# Fitting a minibinder to a bacterial endonuclease

How can one small protein cover both a greasy helix and a mixed surface of strands and loops? This site on a bacterial endonuclease offers a helix rich in leucine and phenylalanine, beside a region where hydrophobic side chains mingle with polar and charged groups. A binder has to bury the former while leaving the latter with partners or access to water.

Target sequence: MKILLTIFIYLLTAFQSANAGGIPYTFNQKILQGKVIRVLDGDTIEIKTLPAKIVVYEVPIRVRLINIDAPEKKQPFGRWSTSQLKTLVAGKQVTVSYSHKDRYGRIIGHVFTTNGTDASRFMVQSGAAWVYERYNVDESLPALQREAQEQKRGLWADANPVPPWEWRIRN

The starting binder, 65 residues in three helices: MTKEEMVKAFIEIVKKNIDTPSIYEIMMKGLSMMLTKGYGLSNELNRQILELLLKIQKKAEEAAQ

Predicted starting complex, target first:
Amino acid sequence: MKILLTIFIYLLTAFQSANAGGIPYTFNQKILQGKVIRVLDGDTIEIKTLPAKIVVYEVPIRVRLINIDAPEKKQPFGRWSTSQLKTLVAGKQVTVSYSHKDRYGRIIGHVFTTNGTDASRFMVQSGAAWVYERYNVDESLPALQREAQEQKRGLWADANPVPPWEWRIRN
Amino acid sequence: MTKEEMVKAFIEIVKKNIDTPSIYEIMMKGLSMMLTKGYGLSNELNRQILELLLKIQKKAEEAAQ
């Protein structure tokens, strides 16, 4: 018992040190499980929670995928981006890990499929969304984006792709 | 030790202590950190972490009743 607890603390400390550039807030993630009832666009879903052990008042919850920004609905690849996320999660169970909500009341979080696929990582790997560098906390995403660009996946097949945050300003 | 090896070892320790409520908080924090900061982990390791997180959460709620 004590030896196993000591190993626990050692492994946590070693893992934390290996990720020290990423930093310790008091790490406080909440976990939700739910069924995806709508995919609104390439980075936003709506879920209904399964037996509500977290204080959820039986309304659908909007979840914004952390770390990424998907093309807008009217932007080139916008509908295609939405369809990629639908293929991954629509009508399926997901698990959401999060620590906060945005100013619009959406949960900002990591969305995982039942087999453990991180939806934000999938969208970047597929060329279906941009890494949102201003807010990104996943250090592996820039390399996945570069790979998608080199392979001309999805939106990167466009010779002059426009980020969604620039698109919003111009349109 | 690689991140993958650390995660696998942590998973095994959590499994052995699934009925030890006094360490549920540190197990939940460790699993959550590995899930969100374990960049490049396989889908299977993520799945195992998710399974354990949900199991500990359920057991912690049952113990609190």

All structures here, and the effects of all sequence changes, are computed rather than measured. Each step mutates the running best, and the mutated residues always belong to the binder.

## Step 1: L35G

Q: What happens when L35G removes a side chain from helix 2?

A: The mutation is predicted to be very damaging, and the starting design stays. Binder L35 rests against target F112, which glycine hardly reaches. Lost hydrophobic cover and a floppier helix are both plausible causes.

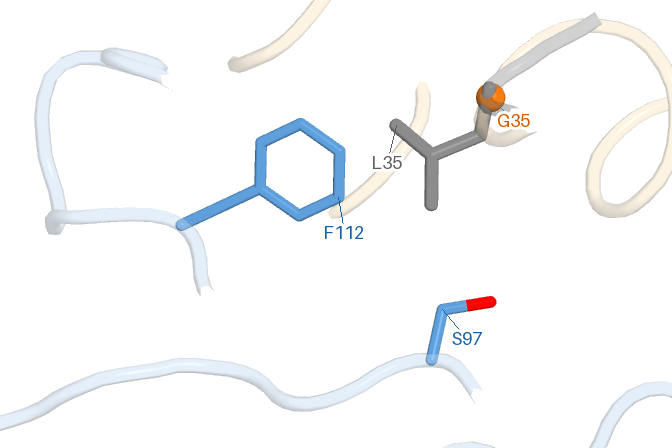
L35G near target S97 and F112, with the old side chain in gray, the new in orange and target residues in blue. Each close-up shows one of several predicted models, with close polar atoms joined by dashes; a bond that most other predictions lack is treated as absent in the text.

## Step 2: N43P

Q: How does N43P, early in helix 3, fare?

A: It is predicted to strengthen binding and enters the running best. Proline keeps the asparagine's contacts with target G116 and T117 but gives up its hydrogen bond to T117. The rigid ring may suit the start of a helix.

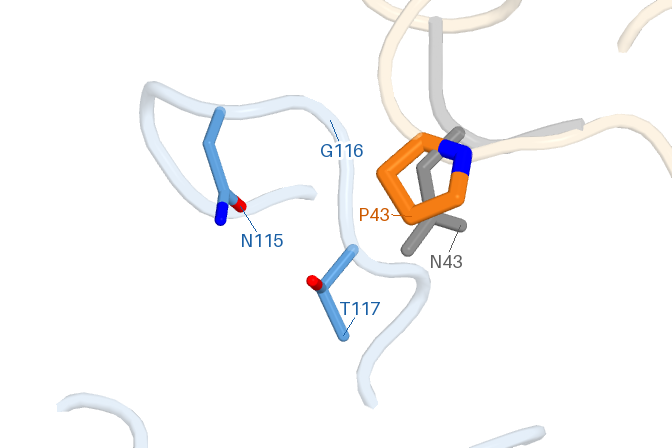
N43P beside target N115, G116 and T117.

## Step 3: T36A

Q: What does T36A do in helix 2?

A: This mutation is predicted to be advantageous and is carried forward. Threonine lies against target H110, whereas alanine meets target Y25 and F27. A small, helix-favoring side chain without a hydroxyl may fit better among these rings.

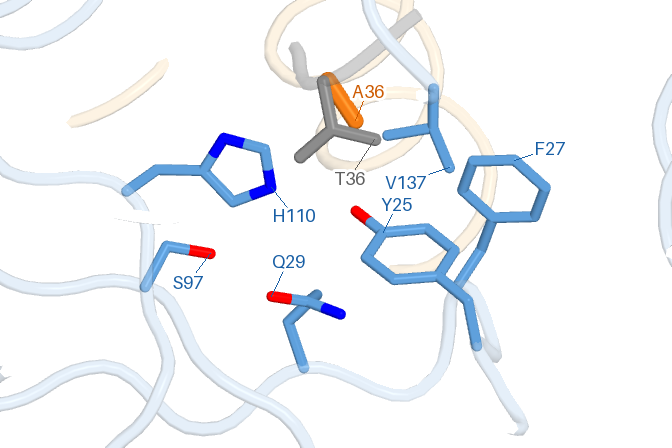
T36A among target Y25, F27 and H110.

## Step 4: M28F

Q: Does placing a ring in helix 2 with M28F matter?

A: It is predicted to be tolerated, with no clear gain, and is not kept. Methionine only grazes target Q29, while phenylalanine covers both Q29 and I31. The added contact brings no evident benefit here.

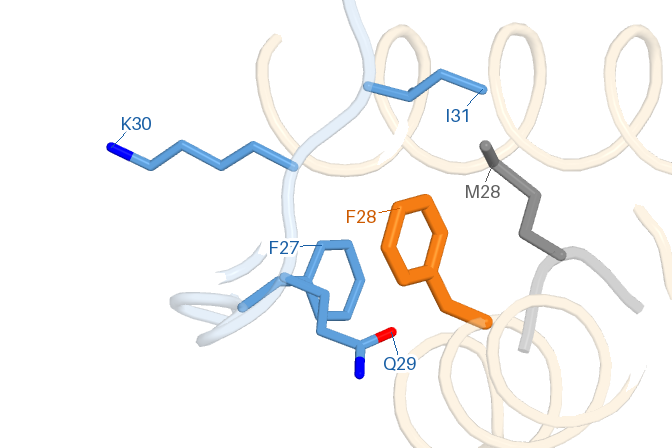
M28F near target Q29 and I31.

## Step 5: I23M

Q: What about I23M, in the loop before helix 2?

A: Predicted binding is essentially unchanged, so the running best stands. Isoleucine has no lasting target contact, and methionine merely brushes target L4, suggesting a peripheral position.

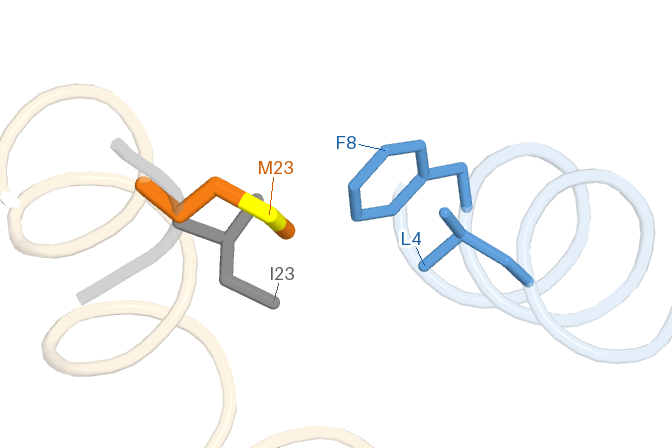
I23M with target L4 and F8.

## Step 6: M6V, M33I and Y39Q

Q: What comes of combining M6V in helix 1, M33I in helix 2 and Y39Q in the following loop?

A: Together they are predicted to weaken binding greatly and are dropped. Binder V6 gains contacts with target L11, A14 and F15, I33 trades target L11 for F15, and Q39 settles against target D138 and E139. The binder shifts, however, and its K37 loses a backbone hydrogen bond to target E139. No single mutation can be blamed.

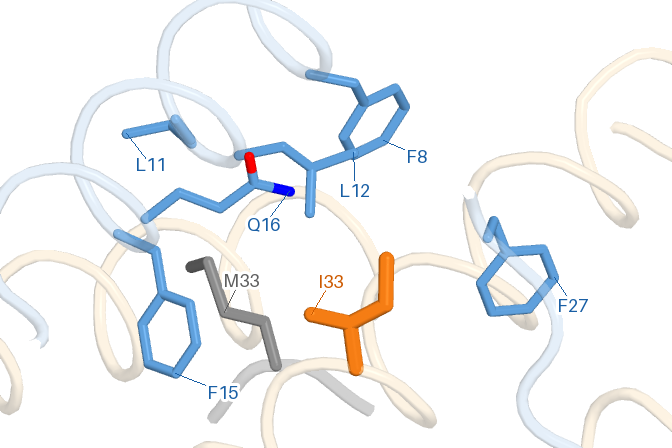
M33I near target L11, F15 and F27.

## Step 7: K37I, E44D and L50I

Q: How does the design respond to K37I in helix 2, with E44D and L50I in helix 3?

A: The set is predicted to be damaging and is not retained. Binder K37 holds target E139 through a salt bridge and a backbone hydrogen bond. Isoleucine makes neither, meeting target F15 and Y25 as the binder moves. Position 44 still skims target N115, and I50 adds target T95 to the existing F112 contact. The lost charge pair is a possible cause, though this step does not isolate it.

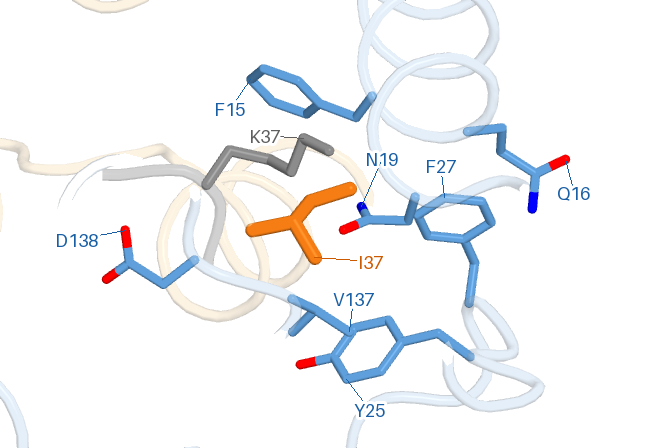
K37I with target F15, Y25 and F27.

## Step 8: G40S

Q: What is the effect of G40S, between helices 2 and 3?

A: The prediction is neutral, and the running best keeps glycine. Where glycine has no stable contact, the serine's backbone forms a hydrogen bond to target R121. The binder also moves and its P43 leaves target T117, so gains and losses may cancel.

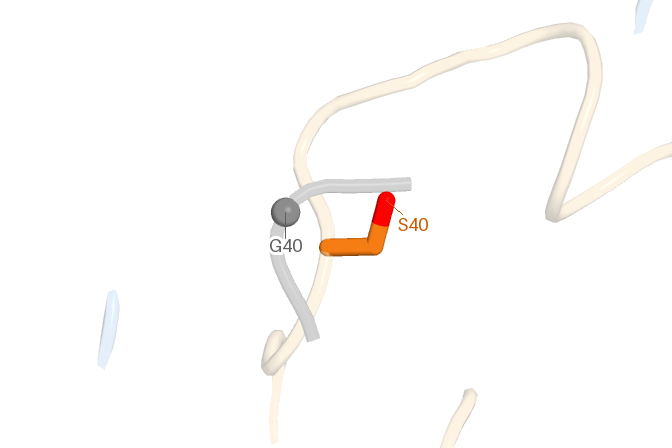
G40S, with no target residue near enough to be drawn.

## Step 9: F10R, S32F and P43N

Q: What if F10R in helix 1 and S32F in helix 2 accompany the reversal P43N?

A: The trio is predicted to be tolerated, without improvement, and is set aside. Arginine loses most of the contact with target F8. Binder F32 reaches beyond target Q29 to K30, I31 and S97, and N43 restores the hydrogen bond to target T117. Opposing effects could be hidden in this shifted arrangement.

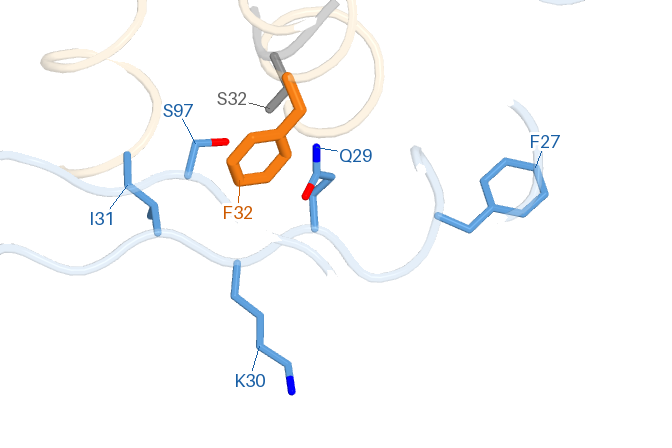
S32F beside target Q29, K30, I31 and S97.

## Step 10: K37Q

Q: What does K37Q do on its own?

A: It is predicted to weaken binding, so lysine stays. Like isoleucine earlier, glutamine lies against target F15 and Y25 in a repositioned binder, losing both bonds to target E139. A polar and a greasy replacement behave alike, which suggests that the positive charge matters.

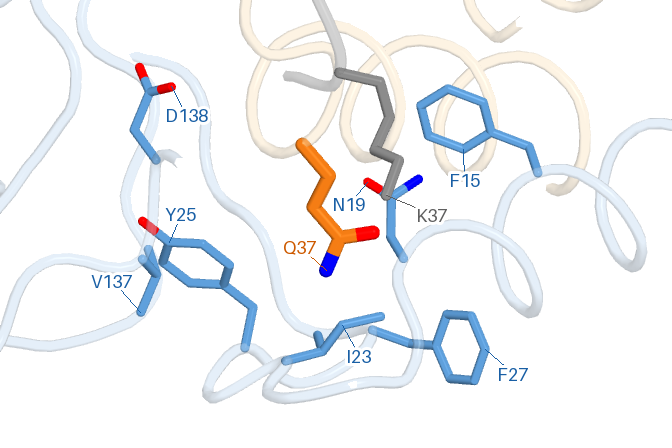
K37Q among target F15, Y25 and F27.

## Step 11: F10L

Q: How does F10L in helix 1 turn out?

A: The mutation is predicted to be damaging and is discarded. Leucine still touches target F8 and adds L11, so local contacts do not explain the result. Elsewhere, links to target R121 and T117 disappear, but that also happens in tolerated steps.

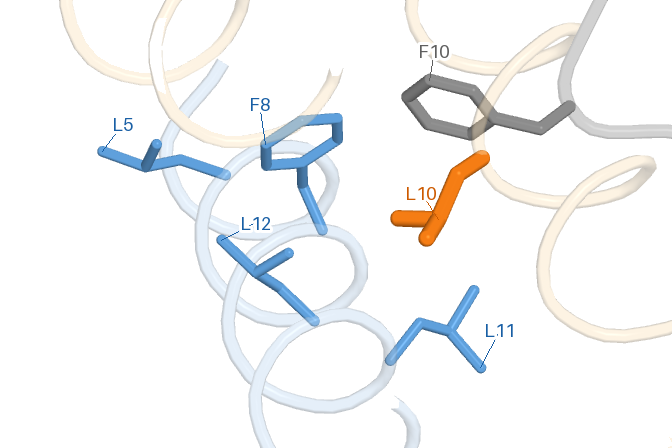
F10L near target F8 and L11.

## Step 12: A36G

Q: What follows when A36G shrinks this helix 2 position further?

A: Binding is predicted to weaken sharply, and alanine remains. Glycine forms a backbone hydrogen bond to target H110 but abandons target Y25 and F27. The binder shifts, and its K37 loses the backbone bond to target E139. Alanine may be the best compromise of the three residues tried, less bulky than threonine and less flexible than glycine.

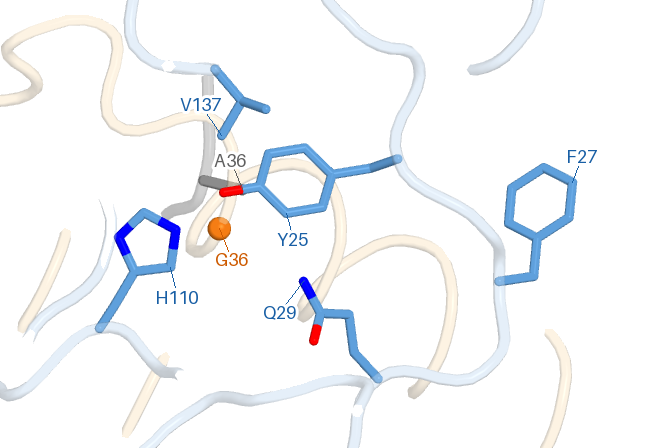
A36G with target Y25, F27 and H110.

## Step 13: M34S

Q: Does M34S in helix 2 make a difference?

A: It is predicted to be highly damaging and is rejected. Neither side chain touches the target consistently, yet the binder moves and loses backbone hydrogen bonds to target R121 and E139. Methionine may support the binder's own fold in a way that small, polar serine cannot.

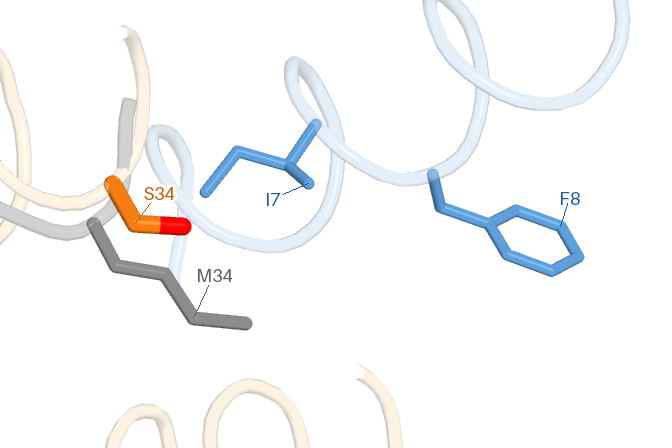
M34S near target I7 and F8.

## Step 14: L53Q

Q: What happens when L53Q puts an amide on helix 3?

A: The swap is predicted to be tolerated, and the running best is unchanged. Both residues lean on target I31, so glutamine's methylene groups may stand in for leucine.

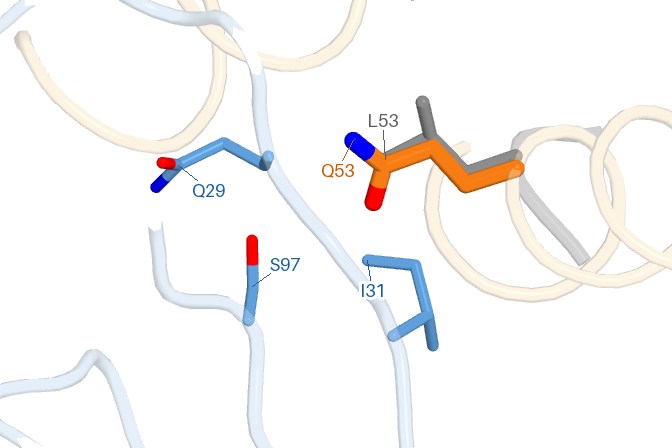
L53Q beside target Q29, I31 and S97.

## Step 15: L50Y, L54Y and Q57F

Q: How do the aromatic replacements L50Y, L54Y and Q57F affect helix 3?

A: They are predicted to weaken binding severely and are not adopted. Beforehand, binder L50 touches target F112, L54 touches target I31 and Q33, and Q57 hydrogen-bonds to the backbone of target I31. Afterward, the binder cannot be placed reliably, so its contacts are unknown. The three rings may crowd this face.

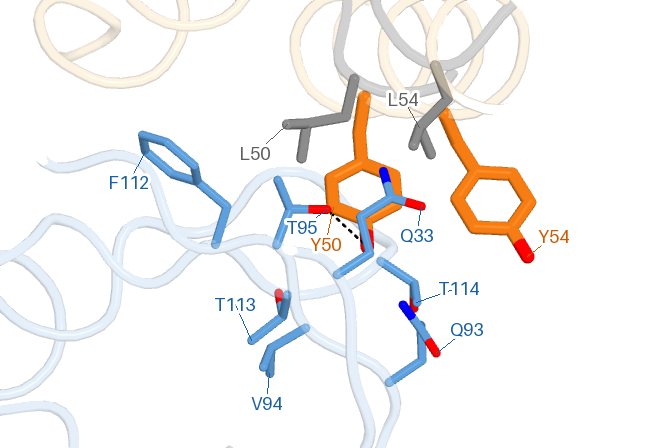
L50Y and L54Y with target Q33, T95 and F112.

## Step 16: K8R, M28F and G40S

Q: What results when K8R in helix 1 joins M28F and G40S?

A: The combination is predicted to be advantageous and becomes the running best. Binder F28 covers target Q29 and I31, the S40 backbone bonds to target R121, and binder L41 also reaches R121 as the complex shifts. Neither lysine nor arginine at position 8 makes a lasting target contact. M28F and G40S are each neutral alone and K8R is never tried separately, so the credit belongs to the set.

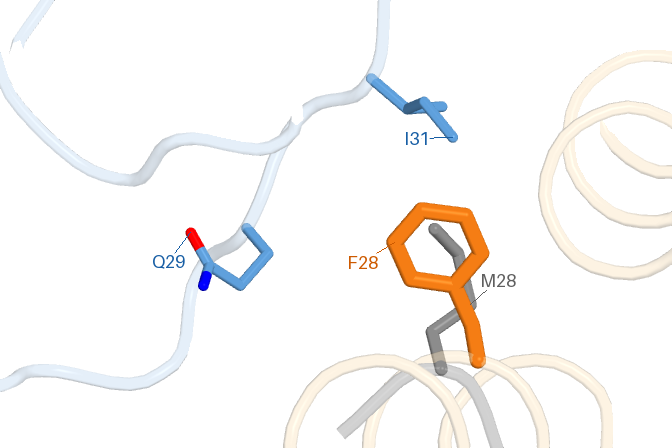
M28F against target Q29 and I31.

## What this target wants from a binder

The overall best design carries K8R, M28F, T36A, G40S and N43P, and is predicted to bind far better than the start.

Its sequence: MTKEEMVRAFIEIVKKNIDTPSIYEIMFKGLSMMLAKGYSLSPELNRQILELLLKIQKKAEEAAQ

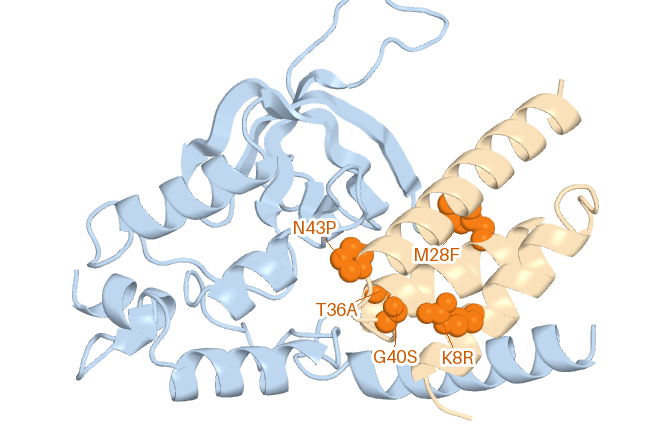
The whole final complex, with the target in pale blue, the binder in pale orange and side chains that differ from the start as orange spheres.

The predictions favor hydrophobic cover for the target's greasy helix, supplied in the final complex by binder residues including F10, I26, M33 and M34. Phenylalanine does better than leucine at 10, and methionine far better than serine at 34.

On helix 2, they favor leucine at 35 against target F112, alanine at 36 (which ends up against target H110), and a positively charged lysine at 37 paired with target E139. Helix 3 is suited by proline at 43 beside target G116, while binder L50, L54 and Q57 line the target's strands. A ring at 28 and serine at 40 are favored in combination with R8, and positions 23 and 53 show some latitude.

The predictions argue against glycine at 35 or 36, an uncharged residue at 37, a small polar residue at 34, and simultaneous aromatic replacements at 50, 54 and 57.